Fitting a minibinder to apple VPS41

The chemical problem at this site is to cover greasy and aromatic side chains that lie among charged ones. The target, the vacuolar protein sorting-associated protein 41 homolog from Malus (possibly a single domain of it), presents a mostly helical surface where tryptophan, tyrosine and leucine mingle with lysine, arginine and histidine. A 65-residue minibinder meets it with two helices.

Target sequence: MIVERKYAEAASVCPKLLRGSASAWERWVFHFAHLRQLPVLVPYVPTENPRLRDTAYEVALVALATNPSFHKELLSTVKSWPPVIYSSLPVISAIEPQLNTSSMTNAHKEALAVLYEIDGQYEKAFALYADLLKPDIFSFIEKHNLYDMILFGKRLSS

Starting binder: MMSLEELLERMDELLELLEEIMESSSSSSSRRRRRRSSFVIDAIFAEYDALMQEAVAVIEAEEAQ

This is the structural model for those sequences.
């Protein structure tokens, strides 16, 4: 679509155009969100110098999550962005209702697992990583000592 | 001749105008209305691109100093 290309072209110039102005960046982020074009801006959004309000990053992650074409970009973004710049809970709350939909991709599941890990919900992160058959799941179990919780709980309930 | 601040303010206004057009068009299924919105959107982007090119030129001239 010609209009979508225009938004992508506009997004690519924003780092030069908006430079170090946090307020200008925040306005442009919310403009693109309202225009439903925020996913094309996300690769250019700065995480420092300037650092934006937490809500700008949260809106960006939700925008990626609600557009199936951008679930891989959601995954790469949550892996690359410092988790200190936003609250993971509002993002998780926006994404969780999608878990039982047919549109849920592996990239979407993995991104949610990363967000659960950031939030400290390691059992939920483990469940998604296990469902995805991730080869590093044994490192995750060891890192967060999940052996004891699973094994101990099962023995007590029997 | 517009200052950099004035150029950015005008570009901000054009993005707000696009938002208004998009919100009103979401309530209409008419093909004729969508074609009219497309012409207006194209005009807005033409002005936005001109302002953007001028703003970038000003920034690049300042950085060359």
């Amino acid at each position: 679509m010609i209009v979508e290309r225009k938004y992508a072209e506009a997004a690519s110039v924003c780092p030069k155009l908006l430079r170090g102005s946090a307020s200008a960046w925040e306005r442009w982020v919310f403009h693109f969100a309202h225009l439903r074009q925020l996913p094309v801006l996300v690769p250019y959004v700065p995480t420092e110098n300037p650092r934006l309000r937490d809500t700008a990053y949260e809106v960006a992650l939700v925008a990626l999550a609600t557009n199936p074409s951008f679930h891989k970009e959601l995954l790469s973004t949550v892996k690359s962005w410092p988790p200190v710049i936003y609250s993971s809970l509002p993002v998780i709350s926006a994404i969780e209702p999608q878990l039982n939909t047919s549109s849920m991709t592996n990239a979407h599941k993995e991104a949610l697992a990363v967000l659960y890990e950031i939030d400290g919900q390691y059992e939920k992160a483990f469940a998604l990583y296990a469902d995805l058959l991730k080869p590093d799941i044994f490192s995750f179990i060891e890192k967060h000592n999940l052996y004891d919780m699973i094994l101990f709980g099962k023995r007590l309930s029997s | 001749m517009m200052s950099l601040e004035e150029l950015l303010e005008r570009m901000d206004e054009l993005l707000e105008l696009l938002e208004e057009i998009m919100e009103s068009s979401s309530s209409s299924s008419s093909r004729r209305r969508r074609r009219r919105s497309s012409f207006v959107i194209d005009a807005i982007f033409a002005e936005y691109d001109a302002l953007m090119q001028e703003a970038v030129a000003v920034i690049e001239a300042e950085e060359a100093q």

None of these binders has been made or assayed, so all structures and outcomes are computed predictions. Each candidate carries one or more swaps in the parent, meaning the best design so far. Swaps always refer to the binder.

Candidate 1. After the D12M swap, does predicted binding go down? Result: Yes, it drops sharply. In the parent, Asp12 on helix 1 forms a salt bridge with the target's Arg27, hydrogen-bonds to its His31 and rests against Trp28. Methionine gives up those polar links, and the candidate finds no reliable binding position. Their loss may be the cause in this particular parent.

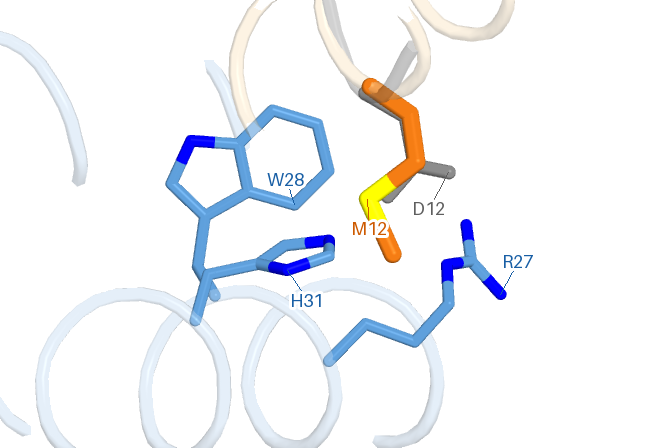
D12M overlaid on the parent's pose near Arg27, Trp28 and His31, with the old side chain gray, the new one orange and target residues blue. Only one of the repeated predictions is pictured each time, with dashes for its possible hydrogen bonds; a bond that most other predictions lack is treated as absent in the text.

Candidate 2. Is the interaction likely to be reinforced by D12F? Result: No, it is likely to be badly undermined. Phenylalanine could in principle stack against the target's Trp28 or His31, but it lacks the aspartate's charge for Arg27. No dependable complex emerges to show whether the ring finds a partner.

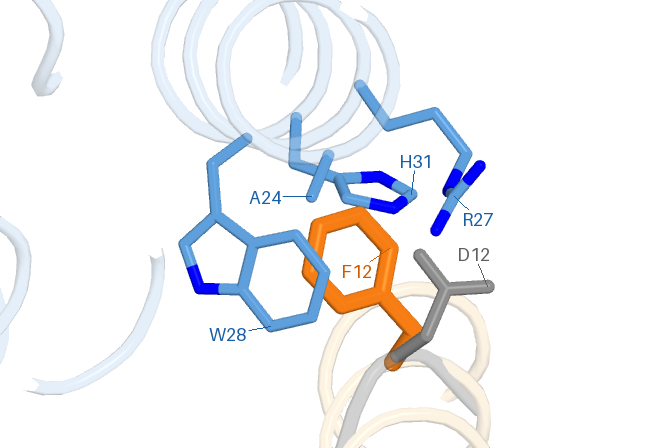
D12F overlaid on the parent's pose, with target Ala24, Arg27, Trp28 and His31.

Candidate 3. What does M22L do to the modelled strength of the complex? Result: It weakens it greatly. Met22, farther along helix 1, lies against the target's Leu35 and Arg36. Leucine is also hydrophobic, though shorter and branched. The binder's placement becomes uncertain, and the old contacts do not explain so large an effect.

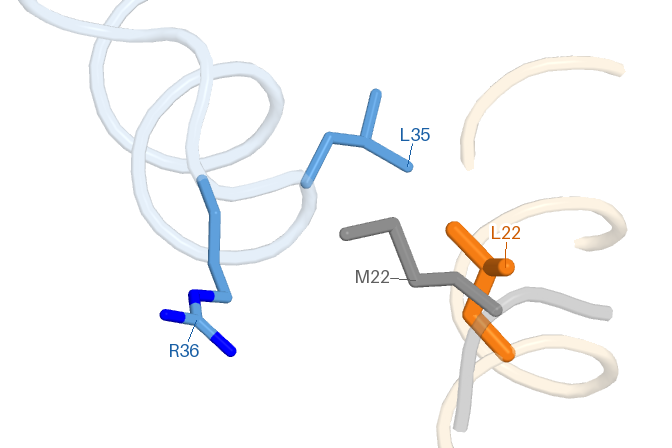
M22L beside target Leu35 and Arg36.

Candidate 4. Does F45L bring about stronger predicted binding than the parent's? Result: No, binding weakens severely. Phe45 on helix 2 covers the target's Lys6 and Tyr7. A broad ring plausibly suits the lysine's carbon chain and the aromatic tyrosine better than leucine does, although there is no trustworthy model of the new contact.

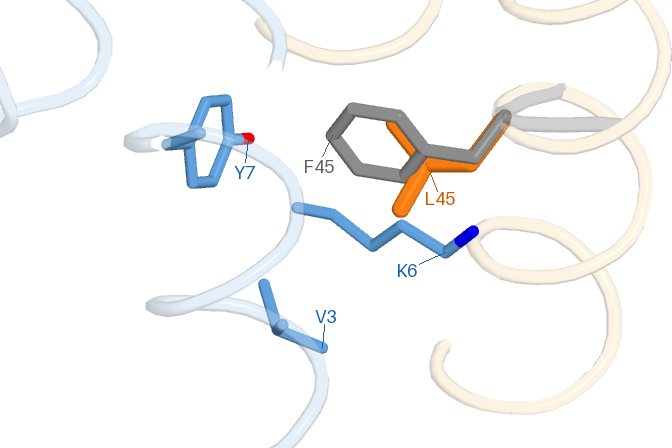
F45L overlaid on the parent's pose, with target Val3, Lys6 and Tyr7.

Candidate 5. True or false: the E62Q candidate is expected to outbind the parent. Result: False, it is expected to fall far short. Glu62, near the end of helix 2, only grazes the target's Arg19. Glutamine keeps the shape but removes a negative charge, and the docking becomes unreliable. Such a faint contact hardly accounts for that.

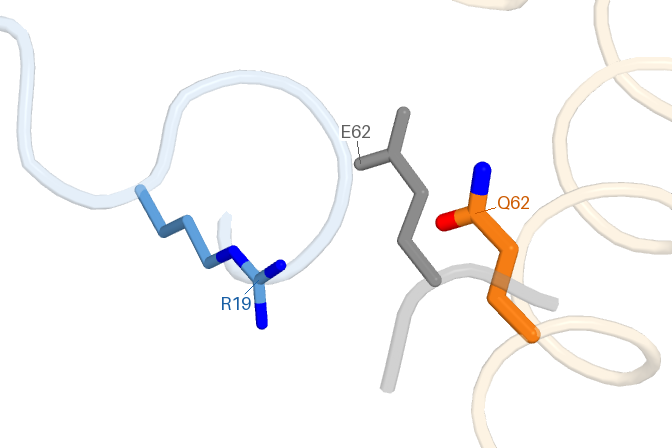
E62Q beside target Arg19.

Candidate 6. If the binder carried L8N, F45L and M52T, would its predicted binding get stronger? Result: No, it would become much weaker. In the parent, Leu8 meets the target's Leu17, Phe45 its Lys6 and Tyr7, and Met52 its Val13. Three nonpolar contact residues become smaller or more polar, and no convincing complex forms. F45L is damaging alone, so this says little about the other two.

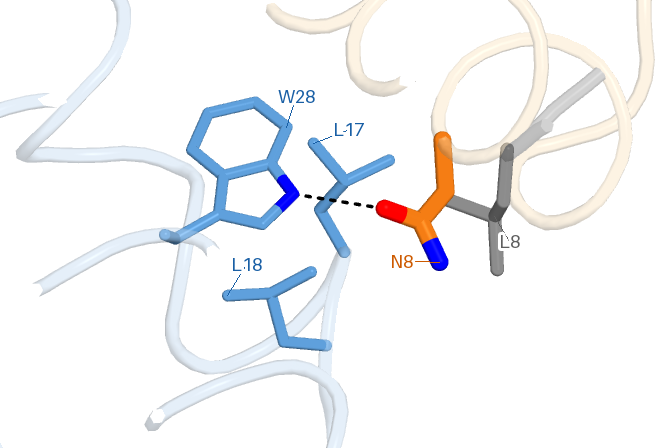
L8N with target Leu17, Leu18 and Trp28.

Candidate 7. After E60Y, does computed binding go down? Result: Yes, a long way. Glu60 on helix 2 forms a salt bridge with the target's Lys16. Tyrosine cannot supply the countercharge, which may be why this candidate has no well-defined place on the target.

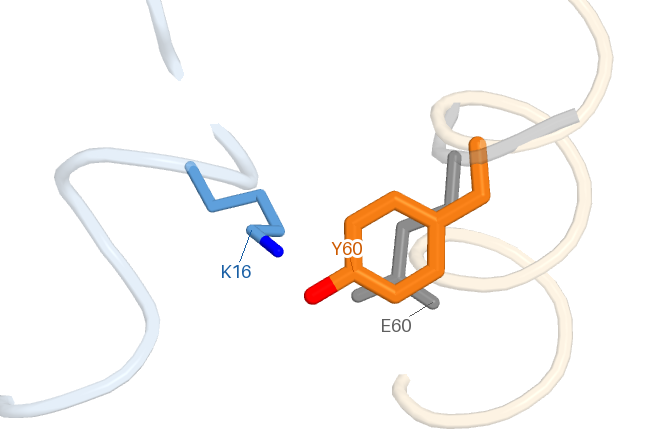
E60Y overlaid on the parent's pose, with target Lys16.

Candidate 8. Is the interaction likely to be reinforced by S38A, M52T and V56K? Result: No, it is likely to be undermined. All three lie on helix 2, where Ser38 has no lasting target contact, Met52 touches the target's Val13 and Val56 leans on its Lys16. A new lysine could repel Lys16, but the binding arrangement is uncertain and the swaps cannot be judged separately.

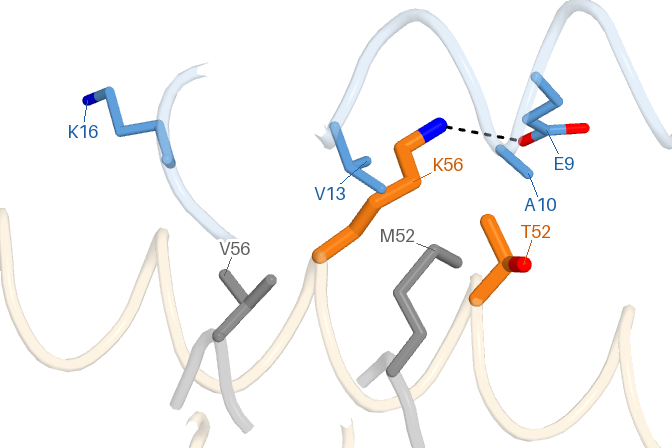
M52T and V56K with target Glu9, Ala10, Val13 and Lys16.

Candidate 9. What do D12W, F45P and A55F do to the predicted strength of the complex? Result: They weaken it drastically. Tryptophan removes the salt bridge to the target's Arg27, proline replaces the ring covering its Lys6 and Tyr7, and phenylalanine adds bulk where Ala55 just brushes its Leu17. Proline also tends to break helices. Any of these could explain the lack of a credible complex.

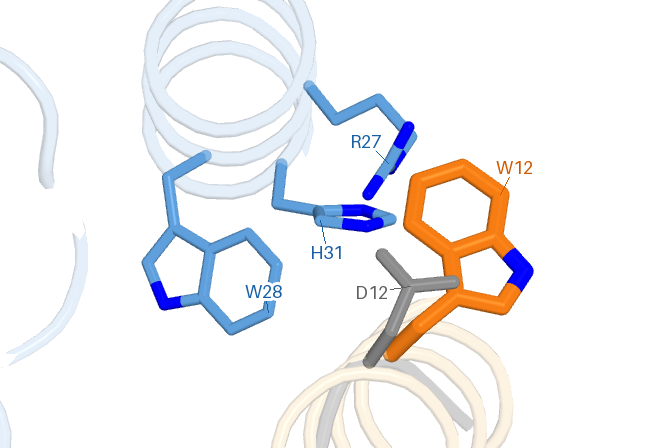
D12W overlaid on the parent's pose, with target Arg27, Trp28 and His31.

Candidate 10. Do D12E, F45L and V56K bring about stronger modelled binding than the parent's? Result: No, binding weakens greatly. Glutamate keeps a negative charge for the target's Arg27, on a longer arm. However, the ring over its Tyr7 is gone again, and a lysine replaces the valine beside its Lys16. The binder cannot be placed with confidence, and F45L alone could account for that.

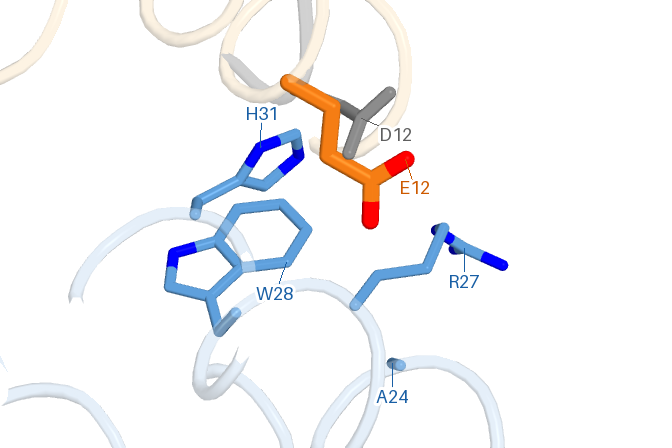
D12E overlaid on the parent's pose, with target Ala24, Arg27, Trp28 and His31.

Candidate 11. True or false: a candidate with D12M, M22L and D49F is expected to outbind the parent. Result: True, by a wide margin, and it becomes the parent. Met12 lies across the target's Arg27, Trp28 and His31, while the binder's Glu9 takes over the salt bridge to Arg27. Leu22 keeps contact with the target's Leu35. Phe49 trades aspartate's salt bridge with Lys6 for packing against the target's Glu9 and Ala10. The binder's Glu63 also replaces Glu60 as the partner of Lys16. D12M and M22L each do badly alone, so context matters. Phe49 may anchor the new arrangement, but it is never tried by itself.

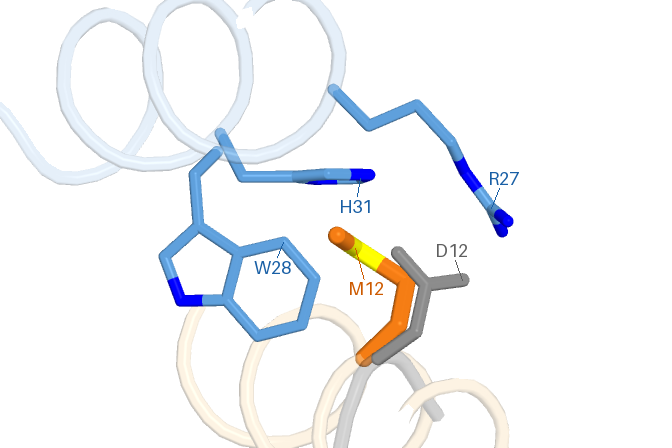
D12M with target Arg27, Trp28 and His31.

Candidate 12. If the binder carried E9G, F49D and V56K, would its predicted binding get stronger? Result: No, it would weaken a great deal, and the binder shifts on the target. Gly9 loses the salt bridge to the target's Arg27, which the binder's Glu5 picks up. Asp49 regains the bridge to Lys6 but sits near the like charge of the target's Glu9. Lys56 makes no stable contact where valine touched Lys16, and the binder's Met11 leaves Leu17 and Trp28. Lost packing and repulsion may both contribute.

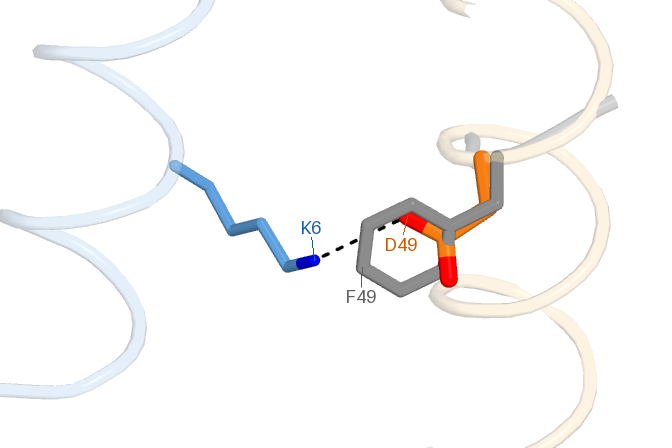
F49D beside target Lys6, with the old binder overlaid on the new pose.

Candidate 13. After E16L, A55Q and I59L, does predicted binding go down? Result: Yes, steeply. The parent's Glu16 rests on the target's His31, Ala55 skims its Leu17, and Ile59 fits against its Lys16, Leu17 and Arg19. The swaps remove a charge, add polar bulk and move a side-chain branch. With no reliable complex to inspect, their shares remain unknown.

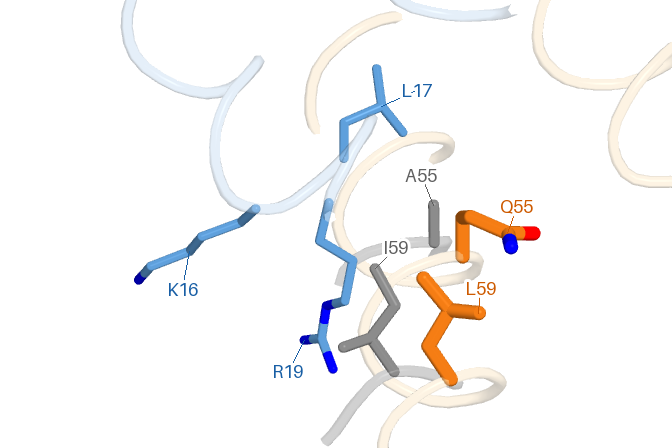
I59L and A55Q with target Lys16, Leu17 and Arg19.

Candidate 14. Is the interaction likely to be reinforced by E16G? Result: No, it is likely to be seriously undermined. Glu16 on helix 1 lies against the target's His31, whereas glycine scarcely reaches His31 or Leu35. Some contacts form elsewhere, but the binder's Glu19 loses its hydrogen bond to His31 and Leu15 leaves Trp28. Removing the side chain probably loosens this patch, and glycine may also destabilize the helix.

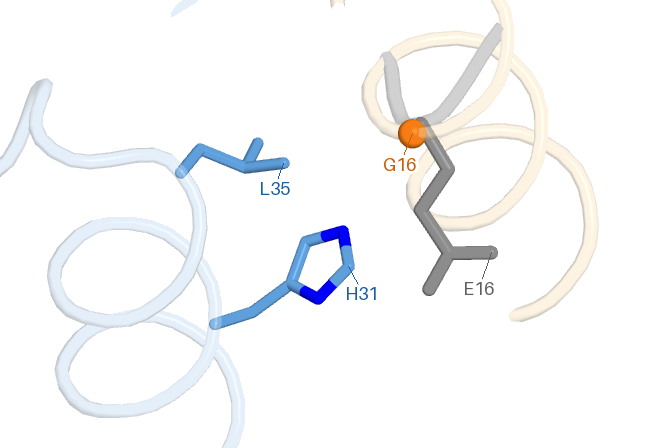
E16G near target His31 and Leu35, with the old binder overlaid on the new pose.

Candidate 15. What does M52T do to the computed strength of the complex? Result: It strengthens it, and this candidate becomes the parent. Met52 touches the target's Val13, while Thr52 touches both Val13 and Leu17. Meanwhile the binder's Leu8 and Met11 let go of Leu17. A compact, branched side chain seems to fit here, so the losses in candidates 6 and 8 may reflect their other swaps or their different parent.

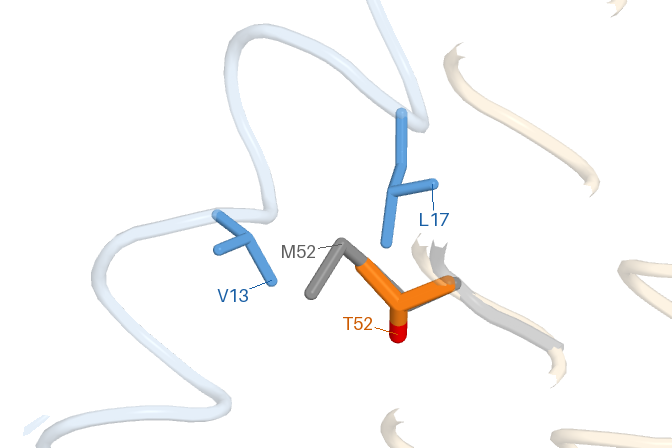
M52T with target Val13 and Leu17.

Candidate 16. Does L8N bring about stronger predicted binding than the parent's? Result: No, binding weakens considerably. Leu8 on helix 1 now sits against the target's Trp28, and asparagine hydrogen-bonds to that residue instead. New backbone hydrogen bonds appear too, but the binder's Glu16 loses contact with His31, and its Glu19 loses the His31 hydrogen bond and the His34 contact. The added polar links apparently cannot repay the lost packing.

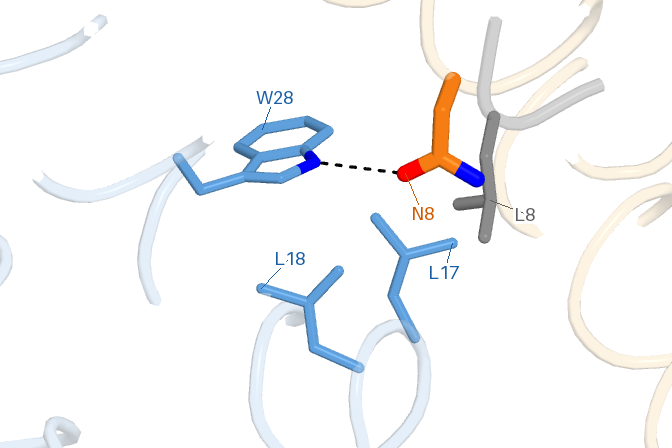
L8N with target Leu17, Leu18 and Trp28.

Candidate 17. True or false: the L18W candidate is expected to outbind the parent. Result: False, it is expected to do far worse. Leu18 on helix 1 contacts the target's Tyr7, and tryptophan reaches Lys6 as well. The binder's Leu8 and Met11 regain Leu17, but its Glu19 loses the links to His31 and His34 just described, and Leu22 leaves Leu35. The large ring may pry that end of the helix away.

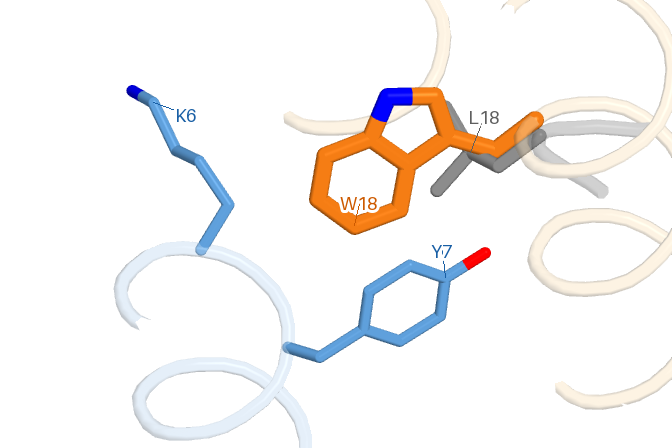
L18W near target Lys6 and Tyr7, with the old binder overlaid on the new pose.

Candidate 18. If the binder carried M12F, would its predicted binding get stronger? Result: No, it would stay about the same, so the parent is kept. Phenylalanine covers the target's Arg27, Trp28 and His31 just as methionine does. The binder's Leu8 and Met11 gain Leu17, while Glu19 loses Leu35 and Leu22 loses Arg36. Unlike the starting design, this parent tolerates the ring, perhaps because its Glu9 already pairs with Arg27.

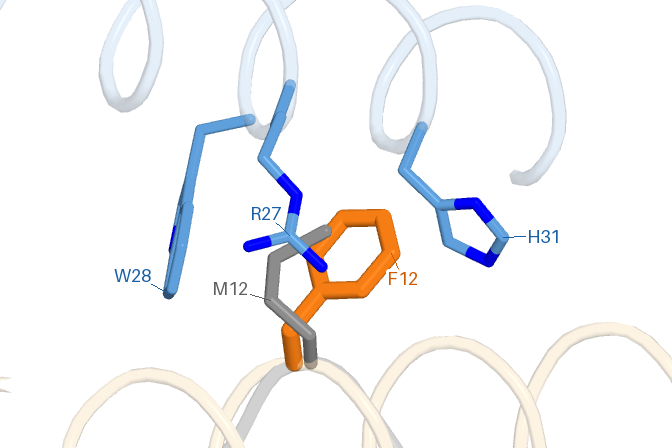
M12F with target Arg27, Trp28 and His31.

The best design overall is candidate 15, which carries D12M, M22L, D49F and M52T. Its interface is modelled with confidence, and it is predicted to bind far better than the starting design.

Final binder: MMSLEELLERMMELLELLEEILESSSSSSSRRRRRRSSFVIDAIFAEYFALTQEAVAVIEAEEAQ

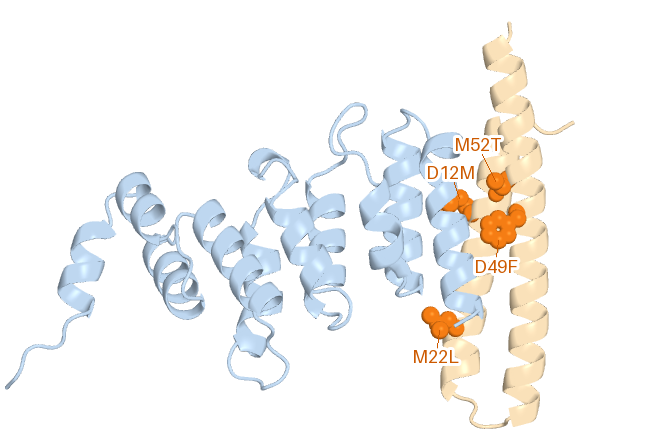
The whole final complex, with the target pale blue, the binder pale orange and side chains that differ from the start shown as orange spheres.

On helix 1, the predictions favor nonpolar cover for the target's Trp28 and His31, supplied by the binder's Leu8, Met11, Leu15 and a methionine or phenylalanine at 12. Leucines at 18 and 22 meet the target's Tyr7 and Leu35. The binder's Glu16 and Glu19 hold His31, and the Glu19 hydrogen bond disappears in several candidates with much weaker predicted binding.

On helix 2, they favor aromatic rings at 45, 48 and 49 over the target's Lys6, Tyr7 and Ala10, with Tyr48 hydrogen-bonding to Trp28. Compact threonine at 52, valine at 56 and isoleucine at 59 fit along the target's Val13, Lys16 and Leu17. The binder's Glu9 and Glu63 provide countercharges for Arg27 and Lys16. Positions 11, 15, 19, 48 and 63 are never varied, so their roles rest on modelled contacts alone.

The predictions argue against asparagine at 8, glycine at 16, tryptophan at 18 and leucine at 45, and against neutralizing Glu60 or Glu62 in the starting design. Lysine at 56 is suspect, though it is only tried in combination. The hydrophobic swaps at 12 and 22 are favored together with Phe49 and disfavored singly, so the three are best kept as a set.